User: The target is an HMA domain-containing protein from Flavobacteriaceae, and the binder is a nanobody.

Target sequence: MLPPFRSEIRNSPSQQTIKIYLSDESLDANIKSHLEHFTEIESIEITDTIEQNRADENLTIILKDSVDINRMKASIDSSLWWYFERDMADD

Starting binder, numbered sequentially: QVQLVESGGGLVQPGGSLRLSCAASGFTFSIYMFNWYRQVPGQGLEWVTSIGKTGNTYYADSVKGRFTVSRDNPKSTVSLQMNSLKPEDTGVYYCMALDRSPNPISHWGQGTQVTVSS

Predicted starting complex, target first:
Amino acid sequence: MLPPFRSEIRNSPSQQTIKIYLSDESLDANIKSHLEHFTEIESIEITDTIEQNRADENLTIILKDSVDINRMKASIDSSLWWYFERDMADD
Amino acid sequence: QVQLVESGGGLVQPGGSLRLSCAASGFTFSIYMFNWYRQVPGQGLEWVTSIGKTGNTYYADSVKGRFTVSRDNPKSTVSLQMNSLKPEDTGVYYCMALDRSPNPISHWGQGTQVTVSS
């Protein structure tokens, strides 16, 4: 089974971002709405990868200045794990 | 006001054991999940283990069978029992709490150093 999500830190000359890959693209807006509550996040963009034909990048997370990106990645991963586990294990 | 304080780290020989504690204050402990992360020198953070609000536990493959995470809700404490320690377990261990509120916020401790070396 494919995991419900995967994340990675993406380096660029101007900024570090966190990319989110979702196995179910229908959840893009739901996951964006869930993650937008983190105050460390500047913005979240839903990425259309069809025209680029390169990678399945559903969400791009842009962080505010001075955010520890390693800790932020860990926080996002834990939050998404809880999101999917709650949905699957919801009573 | 929220505070997480890790303790119990130290120097231990390979094959030894340590028990880490994470004392929490300033929030309602019972409705949070908790994680242990470790930072290995020269690398990013590595997830070690998680414990949910109902006590379900999850482990990274590299520590499964050797580490046991537990929580004591009345004492507001998360513990990590580490057995059969290896040099590759060396790192700074961080406790992290994740709340479920409409504004999810992660809280991080200061870390406790674990060194496994002969």

Expert: All structures and binding effects discussed here come from computation, not from laboratory measurement.

User: The first design changes T to G at position 54 in the binder's CDR2, where T54 has no lasting target contact. If that were the only difference, would predicted binding remain the same?

Expert: Yes, it is predicted to stay about the same. G54 makes no lasting contact either, so this side chain probably contributes little. The starting binder remains the baseline.

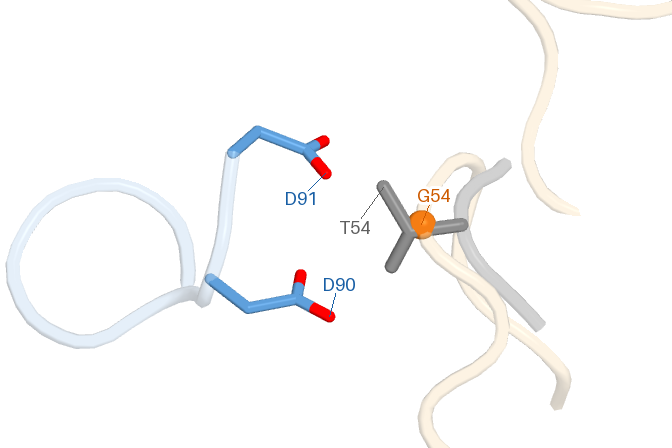
T to G at binder position 54 near target D90 and D91, with the old side chain gray, the new residue orange and the target blue. Only one of the repeated predictions is pictured each time, with dashes for its possible hydrogen bonds; the text goes by what most predictions agree on, which may be fewer bonds.

User: What would you expect from N to W at position 35 in CDR1, with I to V at 105 and S to R at 106 in CDR3? N35 hydrogen-bonds to target S78, I105 grazes target F38, and S106 hydrogen-bonds to target S75.

Expert: Expect weaker binding, so the baseline stays. No reliable bound arrangement emerges. Large side chains replacing two small hydrogen-bonding ones may crowd the target's helix, but no mutation can be singled out.

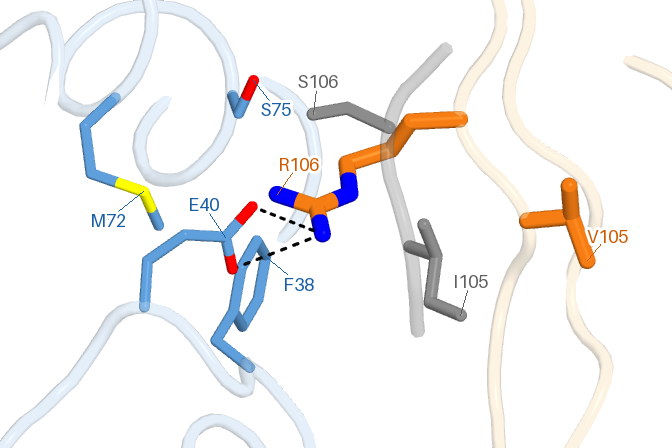
The mutations at 105 and 106, with target F38, E40, M72 and S75.

User: Compare the baseline with a CDR3 design carrying M to H at 96, N to E at 103 and P to L at 104. M96 brushes target A74, S75 and S78, N103 rests on target H37, and P104 on target H37 and F38. Which is predicted to bind more tightly?

Expert: The new design, by prediction, and it becomes the baseline. H96 sits against target S75 and hydrogen-bonds to it, while E103 only skims target H37. L104 keeps proline's partners and adds target H34 and S79. The new bond and fuller nonpolar packing plausibly both help, though their shares are unknown.

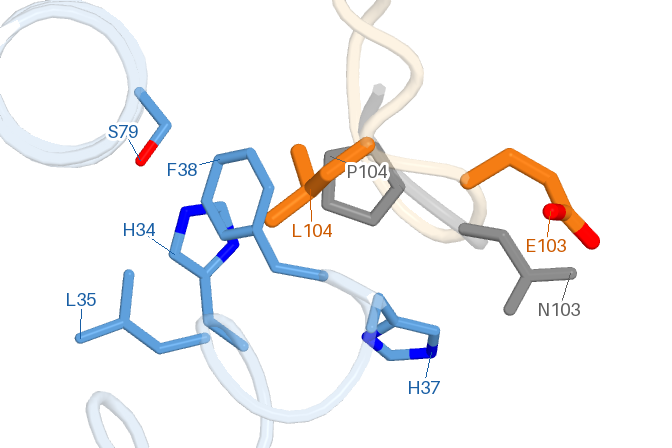
The mutations at 103 and 104, with target H34, L35, H37, F38 and S79.

User: Is it neutral to change N to L at 56 and Y to L at 58, both in CDR2, plus H to Y at 96? N56 has no regular partner, Y58 lies against and hydrogen-bonds to target E85, and H96 bonds to target S75.

Expert: No, it is predicted to be very detrimental, with no trustworthy complex. Leucine cannot replace Y58's hydrogen bond, and tyrosine may be too long for position 96. The baseline stands.

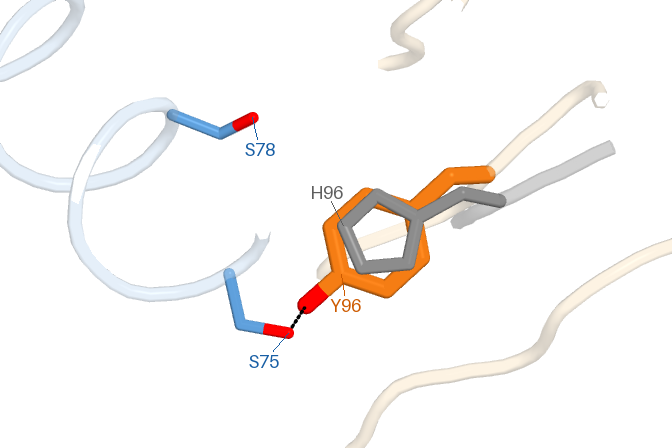
H to Y at 96, with target S75 and S78.

User: Y58 bonds to target E85, and L104 touches target H34, H37, F38 and S79. With Y to S at 58 and L to M at 104, would computed binding remain the same?

Expert: No, it is predicted to decrease, so neither is kept. M104 retains leucine's partners and gains a backbone hydrogen bond with target H37, while binder P102 loses one. S58 merely brushes target M88. Losing the E85 contact may matter, but the mutations are not separated.

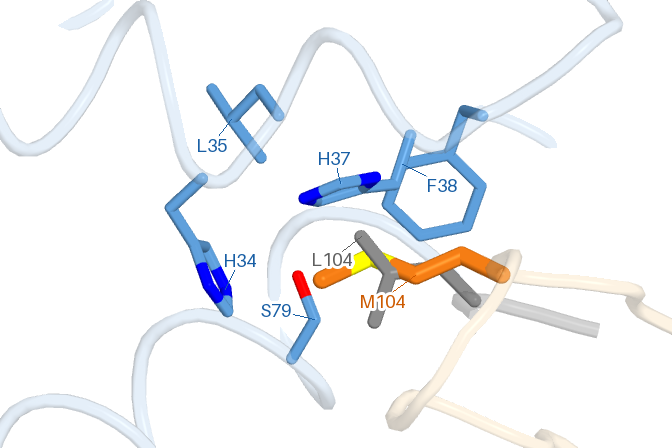
L to M at 104, with target H34, L35, H37, F38 and S79.

User: What about L to F at 98 alone? This CDR3 leucine nestles against target F38, S78 and S79.

Expert: Expect weaker binding, and no change of baseline. F98 reaches target W82 and keeps F38 and S79, but leaves S78. Binder Y58 and H96 lose packing, and P102 loses its backbone bond to target H37. The rigid ring probably unsettles its neighbors.

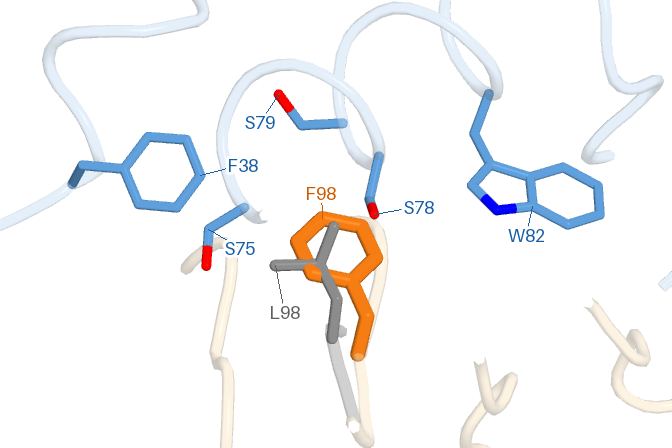
L to F at 98, with target F38, S75, S78, S79 and W82.

User: Which is expected to bind more tightly, the baseline or a design with H to N at 96 and R to Y at 100? H96 bonds to target S75, and R100 in CDR3 touches target W82 and the similarly charged R86.

Expert: The baseline, by a wide predicted margin. N96 loses S75 and only grazes target S78. Y100 keeps target W82, and binder Y37 gains a hydrogen bond to target S78. Any relief from charge repulsion seems outweighed, perhaps by losing the histidine.

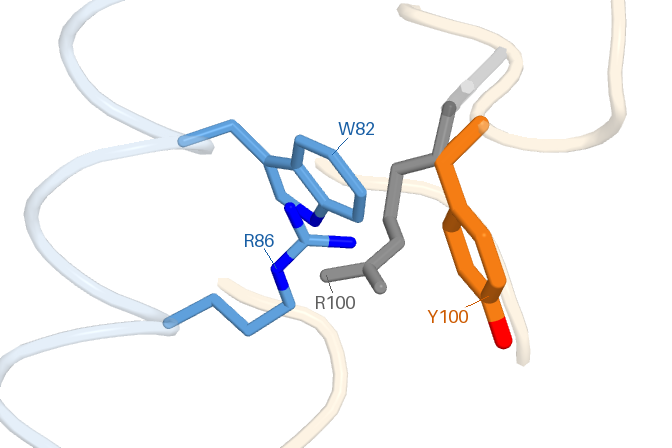
R to Y at 100, with target W82 and R86.

User: Is L to I at 98 with S to G at 101 neutral? L98 touches target F38, S78 and S79, while S101 in CDR3 has no consistent contact.

Expert: Yes, it is predicted to be neutral, and the baseline stays. I98 keeps target F38 and trades S78 and S79 for S75, while G101 stays out of contact. An aliphatic side chain of leucine's size apparently still fits.

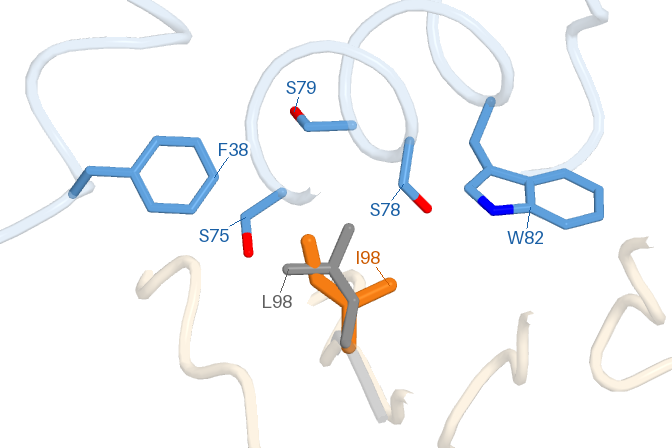
L to I at 98, with target F38, S75, S78, S79 and W82.

User: Would modelled binding remain the same with L to Y at 98 and S to I at 106? L98 has those same partners, and S106 bonds to target S75.

Expert: No, predicted binding falls, so both are dropped. Y98 meets target S79 and W82, and I106 meets target F38 and S75 without the hydrogen bond. The binder repositions, losing Y58's bond to target E85 and H96's packing. This echoes F98, though I106 may contribute.

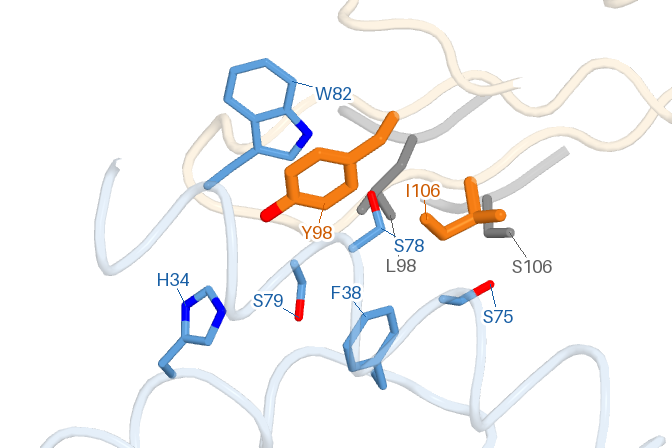
The mutations at 98 and 106, with target H34, F38, S75, S78, S79 and W82.

User: What would you expect from L to H at 104 alone, where leucine touches target H34, H37, F38 and S79?

Expert: Expect weaker binding, so leucine stays. H104 still lies against target H34, H37 and F38 and hydrogen-bonds to S79, but binder Y58 loses target E85. The new bond probably fails to repay the cost of burying a polar ring in this largely aromatic patch.

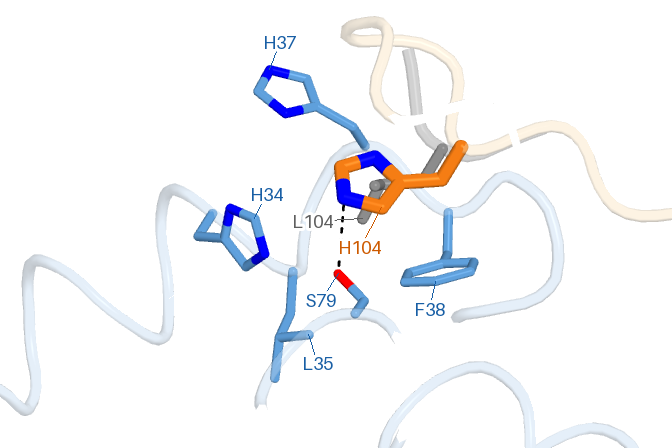
L to H at 104, with target H34, L35, H37, F38 and S79.

User: Compare the baseline with L to I at 98, S to N at 101 and S to R at 106. L98 touches target F38, S78 and S79, S101 has no regular partner, and S106 bonds to target S75. Which has the tighter computed binding?

Expert: The baseline is predicted to bind far more tightly, and the variant has no dependable placement. I98 is tolerated in an earlier design, so suspicion falls on N101 or the bulky R106.

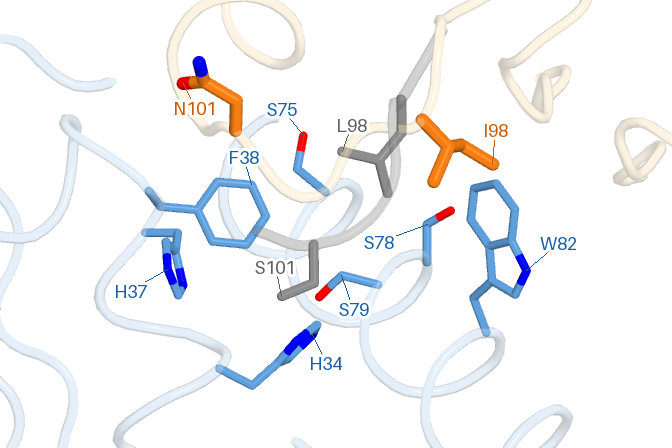
The mutations at 98 and 101, overlaid on the baseline's pose, with target H34, H37, F38, S75, S78, S79 and W82.

User: Is R to I at 100 with S to R at 106 neutral? R100 touches target W82 and R86, and S106 bonds to target S75.

Expert: No, it is predicted to be detrimental, and the baseline holds. I100 keeps target W82, R106 forms a salt bridge with target E40, and binder Y37 bonds to target S78. However, R106 now lies against target F38, which binder L98 loses. The arginine may be displacing useful packing.

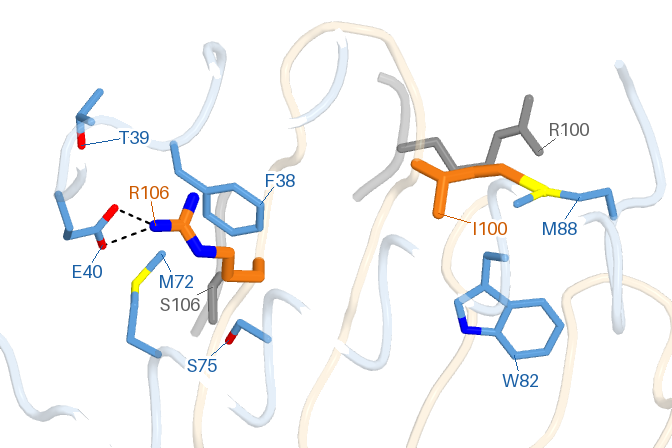
The mutations at 100 and 106, with target F38, T39, E40, M72, S75, W82 and M88.

User: With D to Y at 99 and S to A at 106, would predicted binding remain the same? D99 in CDR3 has no persistent contact, and S106 bonds to target S75.

Expert: No, it is predicted to increase, making this the baseline. Y99 has no persistent contact either, and A106 just brushes target S75. Binder R100 moves away from target R86 and onto H34, while binder Y58 loses target E85. Reduced charge repulsion might help, but the contacts do not clearly explain the gain. The serine's bond and the E85 contact both look dispensable.

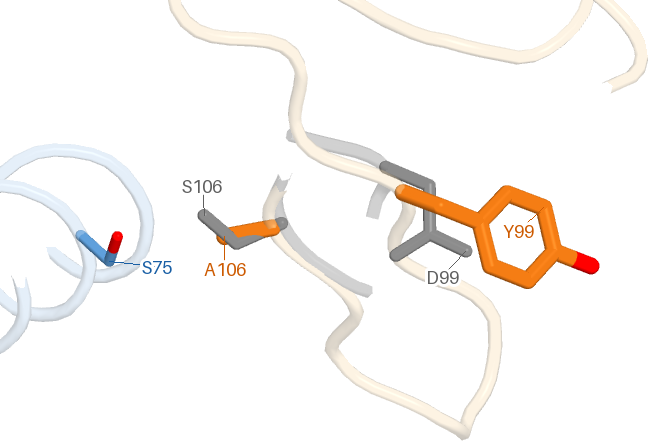
The mutations at 99 and 106, with target S75.

User: What would you expect from G to S at 52 and L to F at 104? G52 in CDR2 grazes target W82. L104 touches target H34, H37, F38 and S79, with a backbone bond to H37.

Expert: Expect roughly unchanged binding, so the baseline stays. F104 preserves all those contacts, and S52 skims target D90. Small gains and losses nearby seem to cancel: binder E103 gains target T39, while binder R100 loses target H34. Position 104 apparently has room for a nonpolar ring.

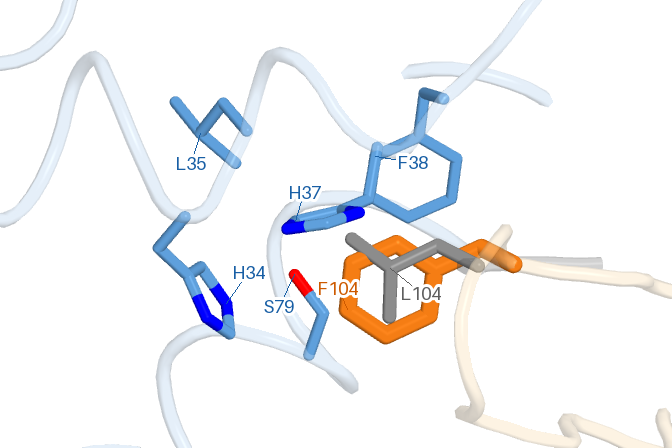
L to F at 104, with target H34, L35, H37, F38 and S79.

User: Which is predicted to bind more tightly, the baseline or Y to F at 58, H to Y at 96 and L to F at 98? Y58 now lacks a regular partner, H96 bonds to target S75, and L98 touches target F38, S78 and S79.

Expert: The baseline, by far, in the predictions. No credible complex emerges for the variant. F98 is unfavorable alone, and adding another larger ring at 96 may worsen crowding against the target's helix.

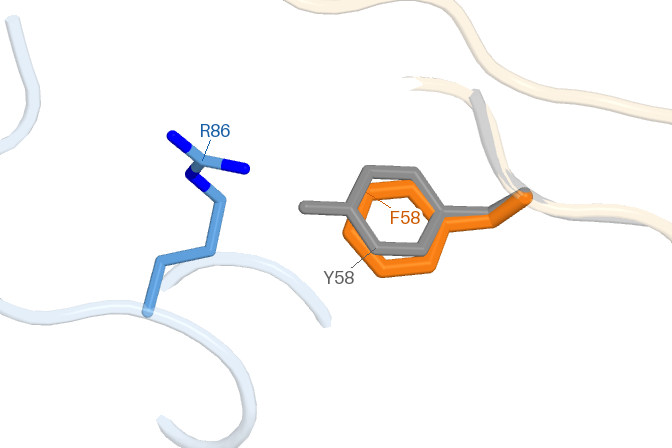
Y to F at 58, overlaid on the baseline's pose, with target R86.

User: Is L to N at 98, P to Q at 102 and L to V at 104 neutral? Both leucines touch target F38 and S79, among others, and P102 in CDR3 rests on target H37.

Expert: No, the predicted loss is large, the bound position is uncertain, and the baseline stays. Together these mutations remove nonpolar surface and proline's stiffness, which probably undermines the loop's fit.

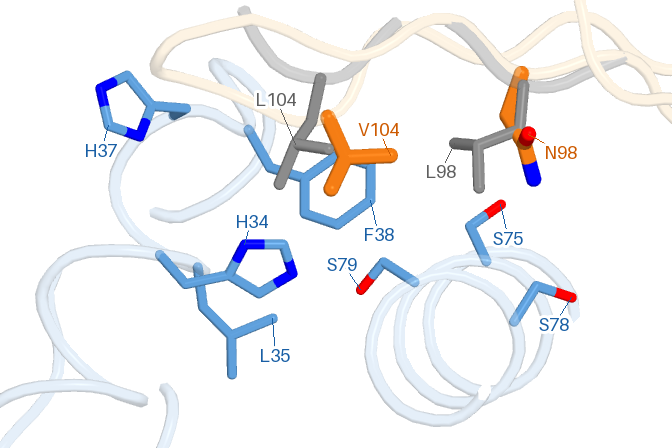
The mutations at 98 and 104, overlaid on the baseline's pose, with target H34, L35, H37, F38, S75, S78 and S79.

User: Would computed binding remain the same with G to N at 52, H to Y at 96 and L to F at 104? G52 grazes target W82, H96 bonds to target S75, and L104 covers the target's H34, H37, F38 and S79 patch.

Expert: No, it is predicted to drop sharply, so none is kept. N52 has no lasting contact, F104 keeps leucine's partners, and Y96 bonds to target S75 and also touches S78. Yet the binder moves, and its G109 loses a backbone bond to target R71. With F104 tolerated earlier, Y96 is the likelier cause, though N52 is not excluded.

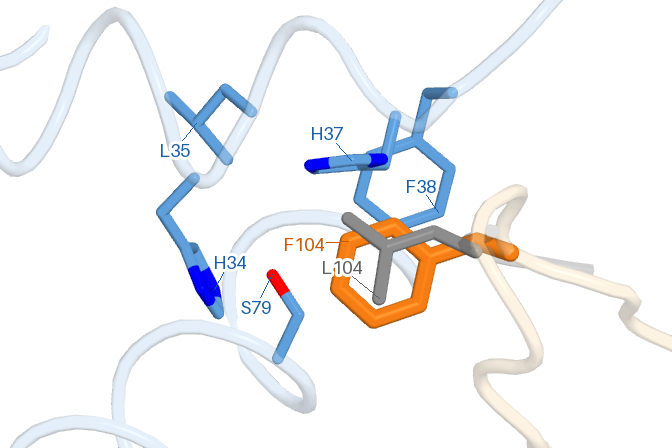
L to F at 104, with target H34, L35, H37, F38 and S79.

User: What would you expect from G to L at 52, R to Y at 100 and L to P at 104? G52 grazes target W82, R100 leans on target H34, and L104 covers that same patch.

Expert: Expect much weaker binding, leaving the baseline in place. The binder settles differently, with L52 against target E85 and Y100 touching target W82 and hydrogen-bonding to H34. P104 reaches only target H37 and F38. The new contacts may not compensate for the emptier patch.

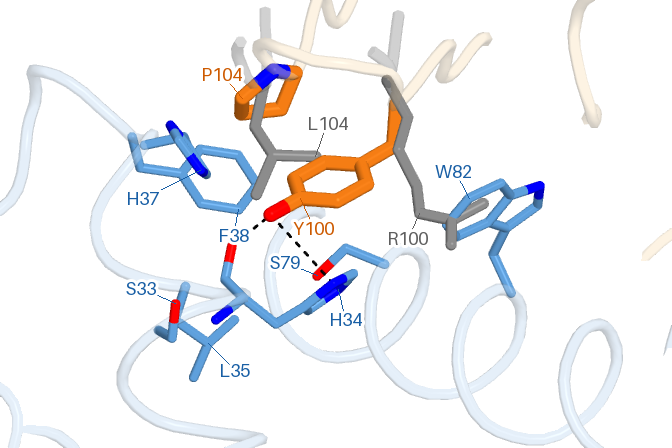
The mutations at 100 and 104, with target S33, H34, L35, H37, F38, S79 and W82.

User: Compare M to D at 33 with the baseline, where this CDR1 methionine lies against target W82. Which is expected to bind more tightly?

Expert: The variant is predicted to, and it becomes the baseline. D33 still touches target W82, and binder N56 and Y58 now join it there, while binder R100 leaves target H34. The shorter side chain may let CDR2 close around the tryptophan. No salt bridge appears to explain the gain.

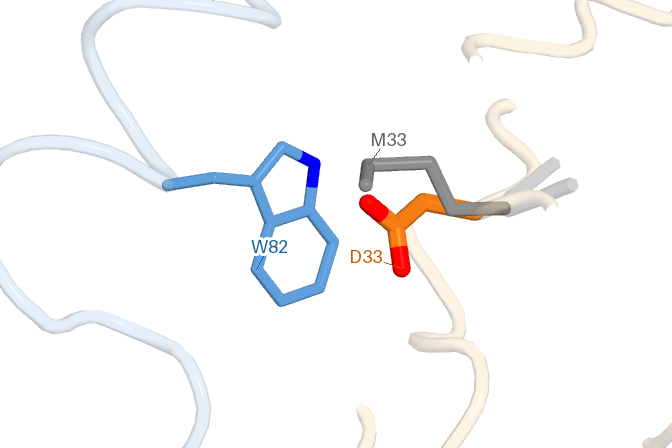
M to D at 33, with target W82.

User: Which design is best overall, and what does this target want?

Expert: That last design, with a confidently modelled interface and far stronger predicted binding than the start. It carries M to D at 33, M to H at 96, D to Y at 99, N to E at 103, P to L at 104 and S to A at 106.

Final sequence: QVQLVESGGGLVQPGGSLRLSCAASGFTFSIYDFNWYRQVPGQGLEWVTSIGKTGNTYYADSVKGRFTVSRDNPKSTVSLQMNSLKPEDTGVYYCHALYRSPELIAHWGQGTQVTVSS

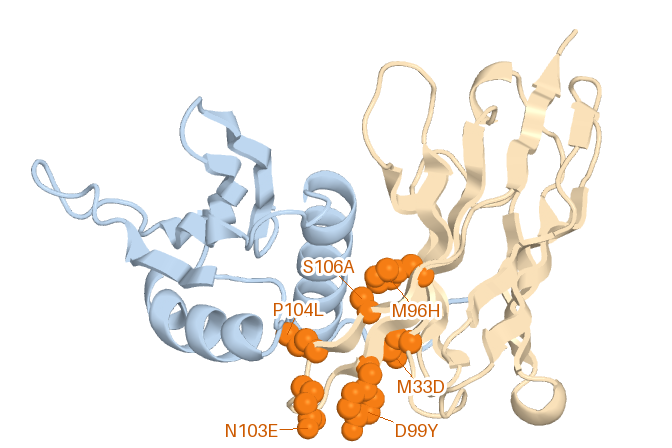
The final complex, with the target pale blue, the binder pale orange and the changed side chains as orange spheres.

The predictions favor nonpolar CDR3 side chains around target F38 and S79: leucine or isoleucine at binder position 98, and leucine or phenylalanine at 104, which also covers target H34 and H37. They favor histidine at 96 for target S75, a small residue at 106, and aspartate at 33, with binder N56, Y58 and R100 also gathered around target W82.

Binder N35 bonds to target S78, and framework Y37, L45, W108 and G109 hold the target's N70, R71 and A74, though those framework positions are never varied.

The predictions argue against aromatic rings at 98 and histidine at 104. Every design with tyrosine or asparagine at 96, or arginine at 106, also fares worse, although always alongside other mutations. Here, fit appears to matter more than an added hydrogen bond or salt bridge.